# Nanobody design against a Pseudomonadota cupin domain-containing protein

Target sequence: MHRVFSVGDQPWRNLRDLPGARGYEYKTISDESYTTAFNSELVRLQPGDHSVPHIEPWNHLLYFLSGSGEVTVEDRSWAVAEGTVCLVKAGERHSLRNPGPGDMVVFVVYDPPRLRDL

Starting nanobody, numbered sequentially like the target: QVKLQESGGGLVQPGGSLRLSCASSVPVSSLAITGWYRQAPGKQRELVAGIYKRGRTFYADSVKGRFTISRDDAKNTVFLQMNSLTTEDTAVYYCNAYLQEGYDYSPYWGQGTQVTVSS

Backbone model:
Amino acid sequence: MHRVFSVGDQPWRNLRDLPGARGYEYKTISDESYTTAFNSELVRLQPGDHSVPHIEPWNHLLYFLSGSGEVTVEDRSWAVAEGTVCLVKAGERHSLRNPGPGDMVVFVVYDPPRLRDL
Amino acid sequence: QVKLQESGGGLVQPGGSLRLSCASSVPVSSLAITGWYRQAPGKQRELVAGIYKRGRTFYADSVKGRFTISRDDAKNTVFLQMNSLTTEDTAVYYCNAYLQEGYDYSPYWGQGTQVTVSS
Repeated sequence: MHRVFSVGDQPWRNLRDLPGARGYEYKTISDESYTTAFNSELVRLQPGDHSVPHIEPWNHLLYFLSGSGEVTVEDRSWAVAEGTVCLVKAGERHSLRNPGPGDMVVFVVYDPPRLRDL
Repeated sequence: QVKLQESGGGLVQPGGSLRLSCASSVPVSSLAITGWYRQAPGKQRELVAGIYKRGRTFYADSVKGRFTISRDDAKNTVFLQMNSLTTEDTAVYYCNAYLQEGYDYSPYWGQGTQVTVSS
């Protein structure tokens, strides 16, 4: 476990293998070496990027660190900006959209822990 | 497509134990995550415990140390052993599973089984 580190030194990882997901990038912030209760990541959407509306088995706490855009949960949408929090429960259909002009960066906590290596 | 059937619920005294079962119509080893949620009257459904395809388990803090999730791949069944029950554990318990297809996860739910903890 790395106790103290800078996320700026970590490379972004790209999820290019997912249909309909364009430009989605992430960095691991905490994983199971810290706790088995949750994991956390930074997620980045470039201008024009969006996620396809989808359902996942994790609760998501989304804390928007920079940028602006839109989150959709079920049949409602909200404008989001720096400092916005969005709470998505497991099983809810959701998506993010970054119309630009800058990057959207989101701190995400997954409960239960999301395993990226499958 | 995936059918889940719970059993093992019932009435139990505080401090008692119950074992819930969830039978799956498909191999449990093929499901991305299988687990248990519960819902008390007037409250939101909450996660209780889960087990990943590769066998890693996780628990809500409220049940950690008292409940144990396990699975039997030969029987296509997931179990929840519930010990040291309190009245706050009274709820309908739902088996839940997600089948992963690409980036999307399809949820499946059982019909639920009632657990009542009362003297």

All structures and binding effects here are computed rather than measured, and may be mistaken.

## 1. CDR3 positions 102 and 107

The candidate p.Gly102Ser + p.Pro107Tyr is predicted to impair binding relative to the starting design. Binder Gly102 originally grazes target Leu18, and Pro107 rests against target Ile55. The candidate cannot be placed reliably, so its contacts are unknown. Replacing a glycine and a proline may disturb the loop's shape, but their effects cannot be separated. The starting design remains the running best.

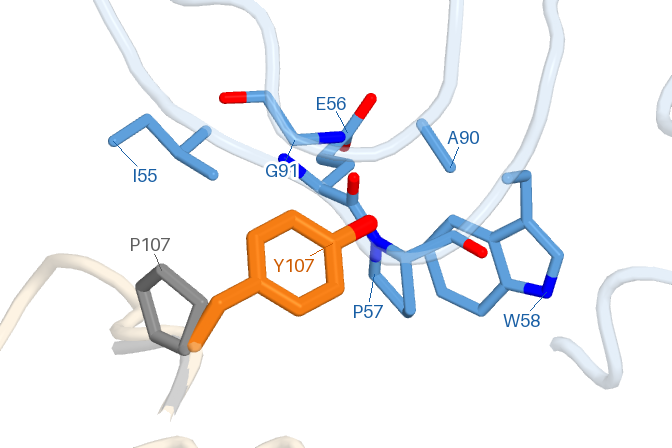
p.Pro107Tyr overlaid on the earlier pose, with the old side chain gray, the new one orange, and target residues, including Ile55 and Pro57, blue. Only one of the repeated predictions is pictured each time, with dashes for its possible hydrogen bonds; only those that persist from model to model count as bonds in the text.

## 2. CDR3 position 98

With p.Tyr98Trp, predicted affinity is higher. Binder Tyr98 lies against target Pro57, and tryptophan keeps that contact while reaching target Glu56. Its larger ring probably covers this loop more fully. Elsewhere, binder Tyr103 gains a hydrogen bond to the target Gly20 backbone, and binder Arg54 trades contact with target Leu118 for a salt bridge to Asp117. This becomes the running best.

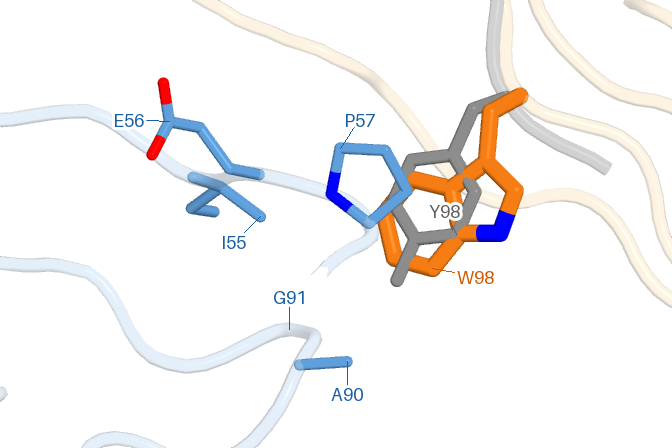
p.Tyr98Trp beside target Ile55, Glu56 and Pro57.

## 3. CDR3 positions 102 and 103

For p.Gly102Val + p.Tyr103Ser, the predicted effect is strongly negative. Binder Gly102 only brushes target Pro19, but Tyr103 contacts target Leu18 through Ala21, Val52 and His54, and hydrogen-bonds to the backbone from Pro19 to Ala21. No dependable pose emerges for the candidate. Serine is probably too small to fill this site, although valine could also strain the loop. Both are dropped.

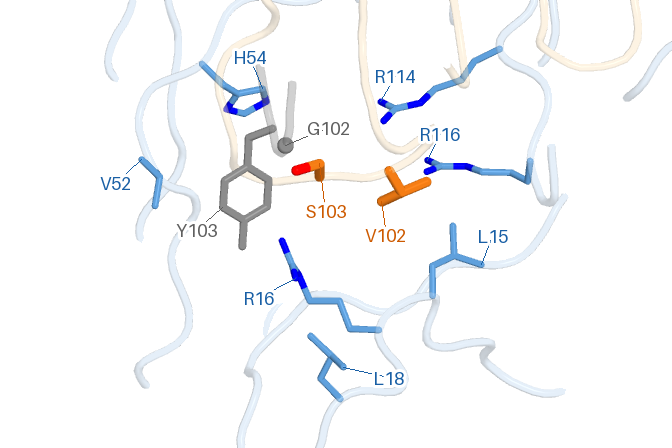
p.Gly102Val + p.Tyr103Ser with target Leu18, Val52 and His54.

## 4. CDR2 position 54 and CDR3 position 105

The pair p.Arg54Lys + p.Tyr105Phe is predicted to be neutral. Binder Lys54 gives up arginine's salt bridge to target Asp117 and lies against Leu118. Binder Phe105 keeps tyrosine's backbone hydrogen bond with target Ile55 and its contacts with Glu56, Pro57 and Trp58, suggesting that the hydroxyl is dispensable. Contacts of binder Ile33 with target Trp58 and binder Tyr103 with target His54 lapse. The running best is unchanged.

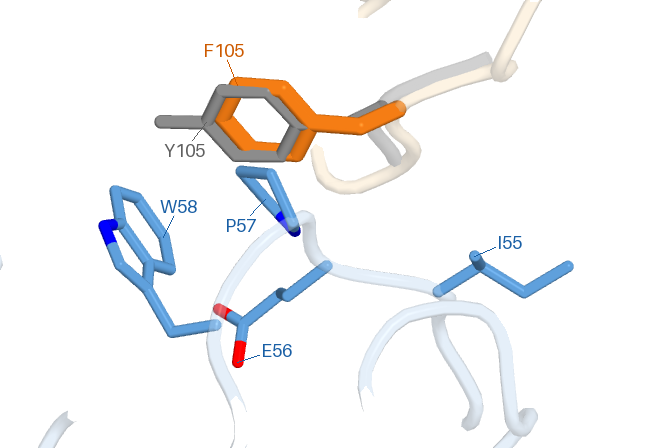
p.Tyr105Phe beside target Ile55, Glu56, Pro57 and Trp58.

## 5. CDR2 positions 53 and 54, CDR3 positions 103 and 105

The candidate p.Lys53Arg + p.Arg54Lys + p.Tyr103Ile + p.Tyr105Phe is predicted to improve binding. Binder Ile103 covers much of tyrosine's site, touching target Leu18, Gly20, Ala21, Val52 and His54 and forming a backbone-to-backbone hydrogen bond with Pro19. A branched hydrophobic side chain therefore seems adequate here.

Binder Lys54 replaces the salt bridge to target Asp117 with a hydrogen bond to its backbone. Binder Phe105 preserves tyrosine's contacts, Trp98 now reaches target Ile55, and position 53 has no lasting contact before or after. Since the substitutions at 54 and 105 are predicted to be neutral as a pair, Ile103 is a plausible contributor, but it is not isolated from Arg53. All four enter the running best.

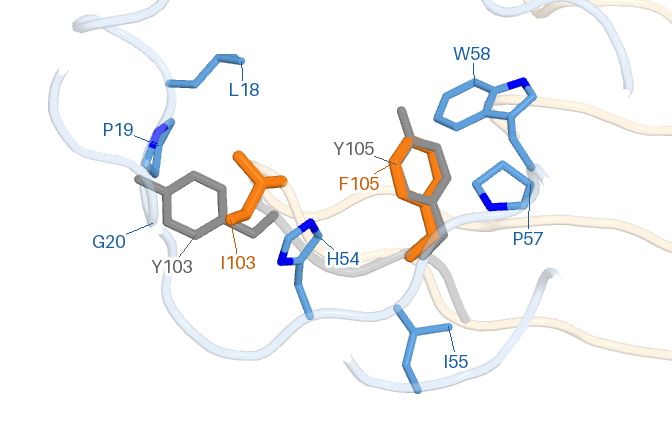
p.Tyr103Ile + p.Tyr105Phe with target Leu18 through Gly20, His54, Ile55, Pro57 and Trp58.

## 6. CDR2 positions 52 and 59, CDR3 positions 98 and 103

The combination p.Tyr52Val + p.Tyr59Leu + p.Trp98Val + p.Ile103Leu is expected to hurt binding. Binder Val52 touches target Leu115 and Asp117 but cannot make tyrosine's hydrogen bonds to Trp58 and the Pro113 backbone. Binder Val98 retains only target Pro57, while Leu103 loses target Leu18, Pro19 and Gly20. Binder Leu59 skims target Thr36, where tyrosine has no steady contact.

The pose shifts, and a new salt bridge from binder Arg53 to target Asp117 apparently cannot offset the losses. No single substitution can be blamed, and none is kept.

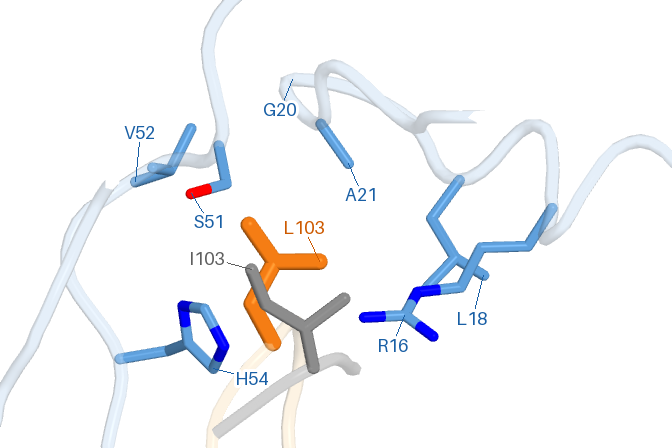
p.Ile103Leu among target Leu18, Gly20, Ala21, Val52 and His54.

## 7. CDR2 position 52

On its own, p.Tyr52Val is predicted to be deleterious. Valine touches target Leu115 and Leu118, but the hydrogen bonds to target Trp58 and Pro113 disappear. Binder Ile103 also loses its backbone bond with target Pro19 and its contact with Ala21. Hydrophobic contact alone seems a poor replacement for tyrosine's reach and hydroxyl, so binder Tyr52 stays.

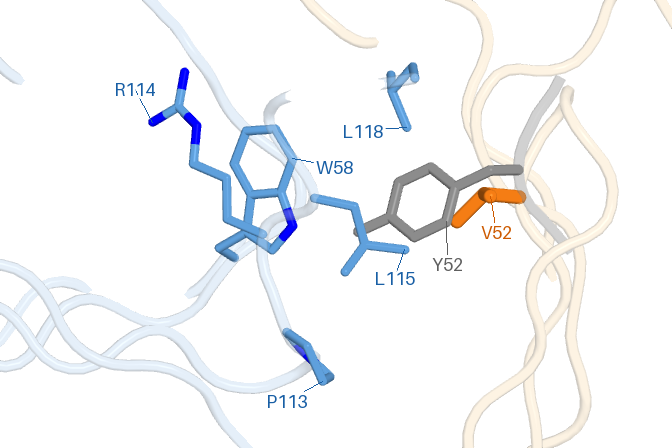
p.Tyr52Val near target Trp58, Pro113, Leu115 and Leu118.

## 8. CDR3 position 104

The substitution p.Asp104Glu leaves predicted affinity essentially unchanged. Both binder residues touch target His54. Aspartate hydrogen-bonds to the target Ile55 backbone, whereas the longer glutamate forms a salt bridge with target Arg93. One polar interaction appears to compensate for the other, and the running best keeps aspartate.

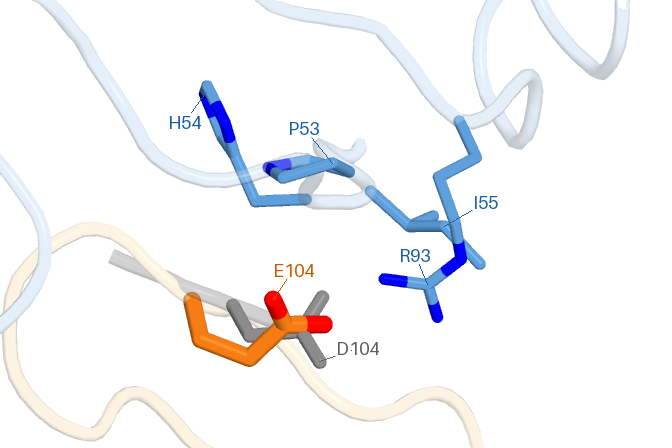
p.Asp104Glu near target His54, Ile55 and Arg93.

## 9. CDR3 position 104

For p.Asp104His, the predicted effect is positive. Histidine preserves aspartate's contact with target His54 and the hydrogen bond to the Ile55 backbone, and also lies against Ile55. Its ring probably suits the site by combining hydrogen bonding with a broader contact surface. Binder His104 joins the running best.

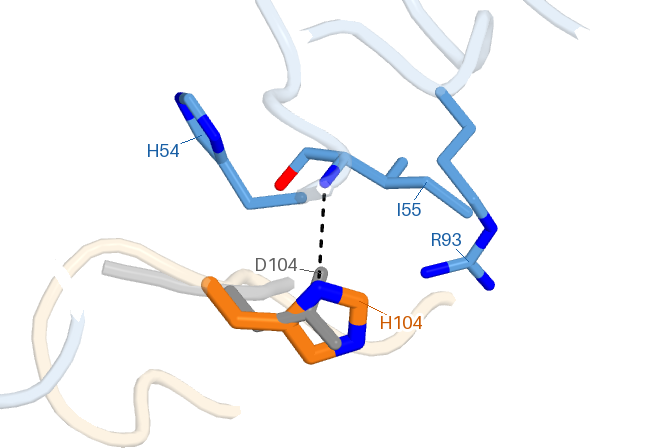
p.Asp104His near target His54, Ile55 and Arg93.

## 10. CDR3 position 105

Predicted affinity is much lower with p.Phe105Leu. Binder Phe105 spans target Glu56, Pro57, Trp58 and Leu118 while its backbone bonds to Ile55. With leucine, the complex has no reliable modelled arrangement. Since tyrosine and phenylalanine both fit, the site probably needs a flat aromatic ring as well as hydrophobicity. Phenylalanine stays.

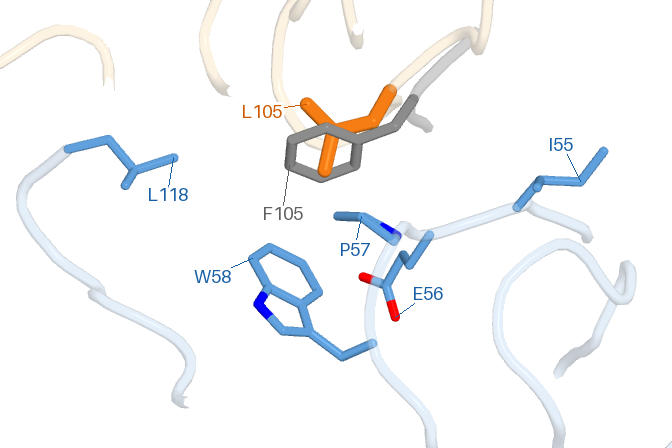
p.Phe105Leu with target Ile55 through Trp58 and Leu118.

## 11. CDR2 positions 52 and 56

The pair p.Tyr52Ser + p.Arg56Gly is predicted to impair binding severely. Binder Tyr52 loses its hydrogen bonds to target Trp58 and Pro113, and binder Arg56 its salt bridge to target Glu32. The small replacements only graze target Leu115. Binder His104 also loses its hold on target Ile55. Serine's hydroxyl presumably cannot reach as far as tyrosine's, though the two substitutions cannot be weighed separately. Neither is kept.

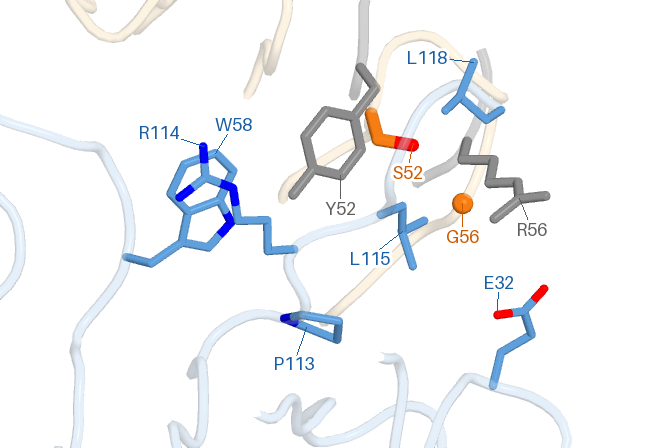
p.Tyr52Ser + p.Arg56Gly near target Glu32, Trp58, Pro113 and Leu115.

## 12. CDR1 position 33 and CDR2 position 56

Together, p.Ile33Met + p.Arg56Lys are predicted to be beneficial. Binder Met33 keeps isoleucine's contact with target Pro57 but loses Trp58. Binder Lys56, like arginine, forms a salt bridge with target Glu32 and lies against Leu115, so either positive side chain appears suitable. These contacts do not explain the gain or assign it to one substitution. Both enter the running best.

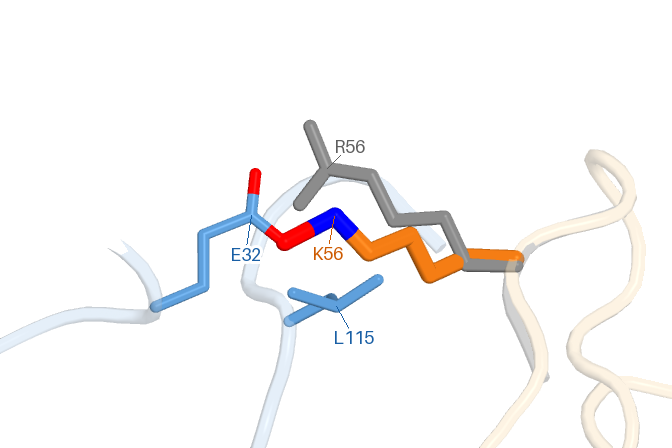
p.Arg56Lys beside target Glu32 and Leu115.

## 13. CDR2 position 52

The substitution p.Tyr52Leu is expected to hurt binding badly. Leucine retains contact with target Leu115 but loses Trp58, Leu118 and the bond to the Pro113 backbone. Binder Phe105 also loses target Leu118. A new salt bridge from binder Arg53 to target Asp117 does not appear to compensate. As with valine, an aliphatic side chain seems unable to link these parts of the target, and tyrosine stays.

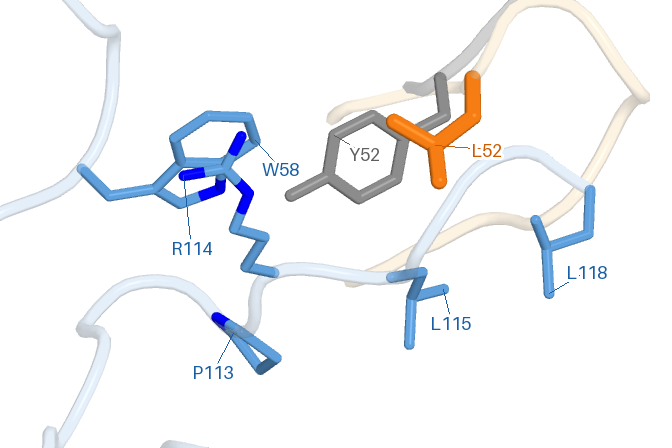
p.Tyr52Leu near target Trp58, Pro113, Leu115 and Leu118.

## 14. CDR1 position 32 and CDR3 positions 103 to 105

For p.Ala32Ser + p.Ile103Thr + p.His104Phe + p.Phe105Leu, predicted affinity falls sharply. In the running best, binder Ala32 brushes target Leu118, while binder residues 103 to 105 run along target Leu18 through Ala21 and His54 through Trp58. The candidate's placement is too uncertain to assign contacts. Leu105 alone has a similar predicted effect, so little can be inferred about the other substitutions. All are dropped.

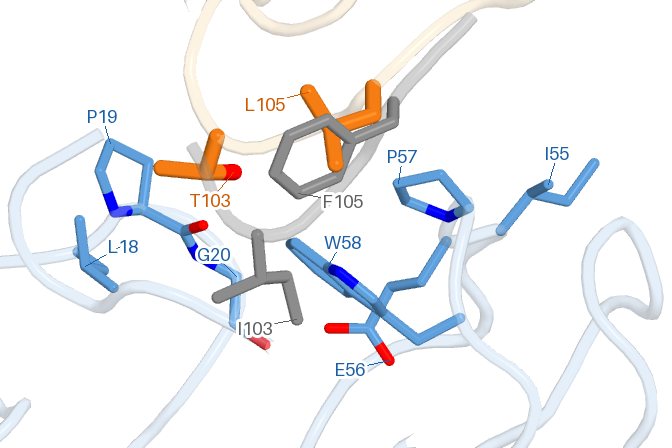
p.Ile103Thr + p.Phe105Leu overlaid on the earlier pose, near target Leu18 through Gly20 and Ile55 through Trp58.

## 15. CDR2 positions 52 and 58

The candidate p.Tyr52Leu + p.Phe58Leu is predicted to be highly deleterious. Binder Leu52 again retains only target Leu115, and position 58 moves from target Pro112 to Pro113. Binder Met33 loses target Pro57, and binder Phe105 loses target Leu118. Removing Tyr52 could account for the result, leaving the need for a ring at 58 unresolved. The running best stands.

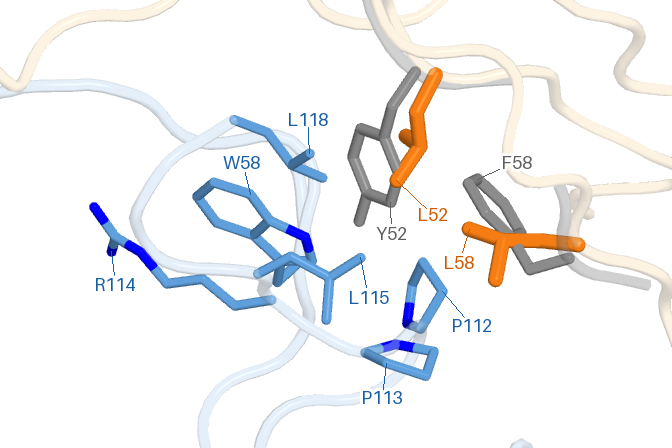
p.Tyr52Leu + p.Phe58Leu near target Trp58, Pro112, Pro113 and Leu115.

## 16. CDR2 position 53 and CDR3 position 104

Reverting with p.Arg53Lys + p.His104Asp has a large negative predicted effect. Binder position 53 loses a faint contact with target Leu118. Binder Asp104 keeps the target His54 contact and Ile55 backbone bond, and gains a salt bridge to Arg93, but no longer lies against Ile55. Binder Trp98 also loses target Ile55, and binder Ile103 its bond with target Pro19. This fits histidine's advantage in candidate 9, although Lys53 may contribute. Neither reversion is kept.

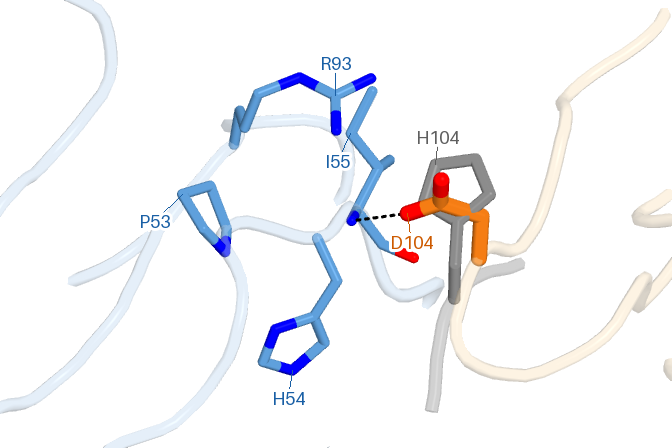
p.His104Asp near target His54, Ile55 and Arg93.

## The final design and what the target wants

Candidate 12 is the overall best, with predicted binding far better than the start and a confidently modelled interface. It carries p.Ile33Met + p.Lys53Arg + p.Arg54Lys + p.Arg56Lys + p.Tyr98Trp + p.Tyr103Ile + p.Asp104His + p.Tyr105Phe.

Final sequence: QVKLQESGGGLVQPGGSLRLSCASSVPVSSLAMTGWYRQAPGKQRELVAGIYRKGKTFYADSVKGRFTISRDDAKNTVFLQMNSLTTEDTAVYYCNAWLQEGIHFSPYWGQGTQVTVSS

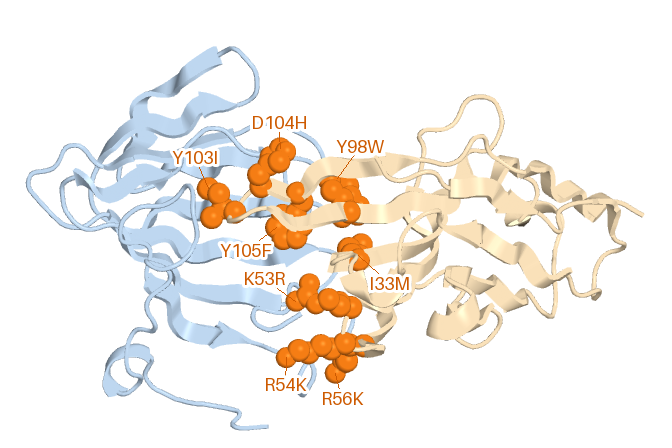
The final complex, with the target pale blue, the binder pale orange, and side chains that differ from the start as orange spheres.

The predictions favor a CDR3 that covers target His54 through Trp58 and hydrogen-bonds to the Ile55 backbone. The best-supported binder choices are tryptophan at 98, histidine rather than an acid at 104, and an aromatic ring at 105. Position 103 appears to need a substantial hydrophobic side chain, such as isoleucine, against target Leu18 through Ala21.

In CDR2, the predictions favor Tyr52, linking target Trp58 to Pro113 and Leu115, and retain a positive residue at 56 facing target Glu32. Binder Met33 against target Pro57, Leu47 and Phe58 against target Pro112, and Lys54 against target Leu118 support the modelled interface, though none is tested alone.

They argue against aliphatic replacements at binder position 52 and leucine at 105 and, less directly, against small residues at 52, 56 or 103 and changes to Gly102 or Pro107. Extra salt bridges to target Arg93 or Asp117 do not appear worth sacrificing close packing or hydrogen bonds to the target backbone.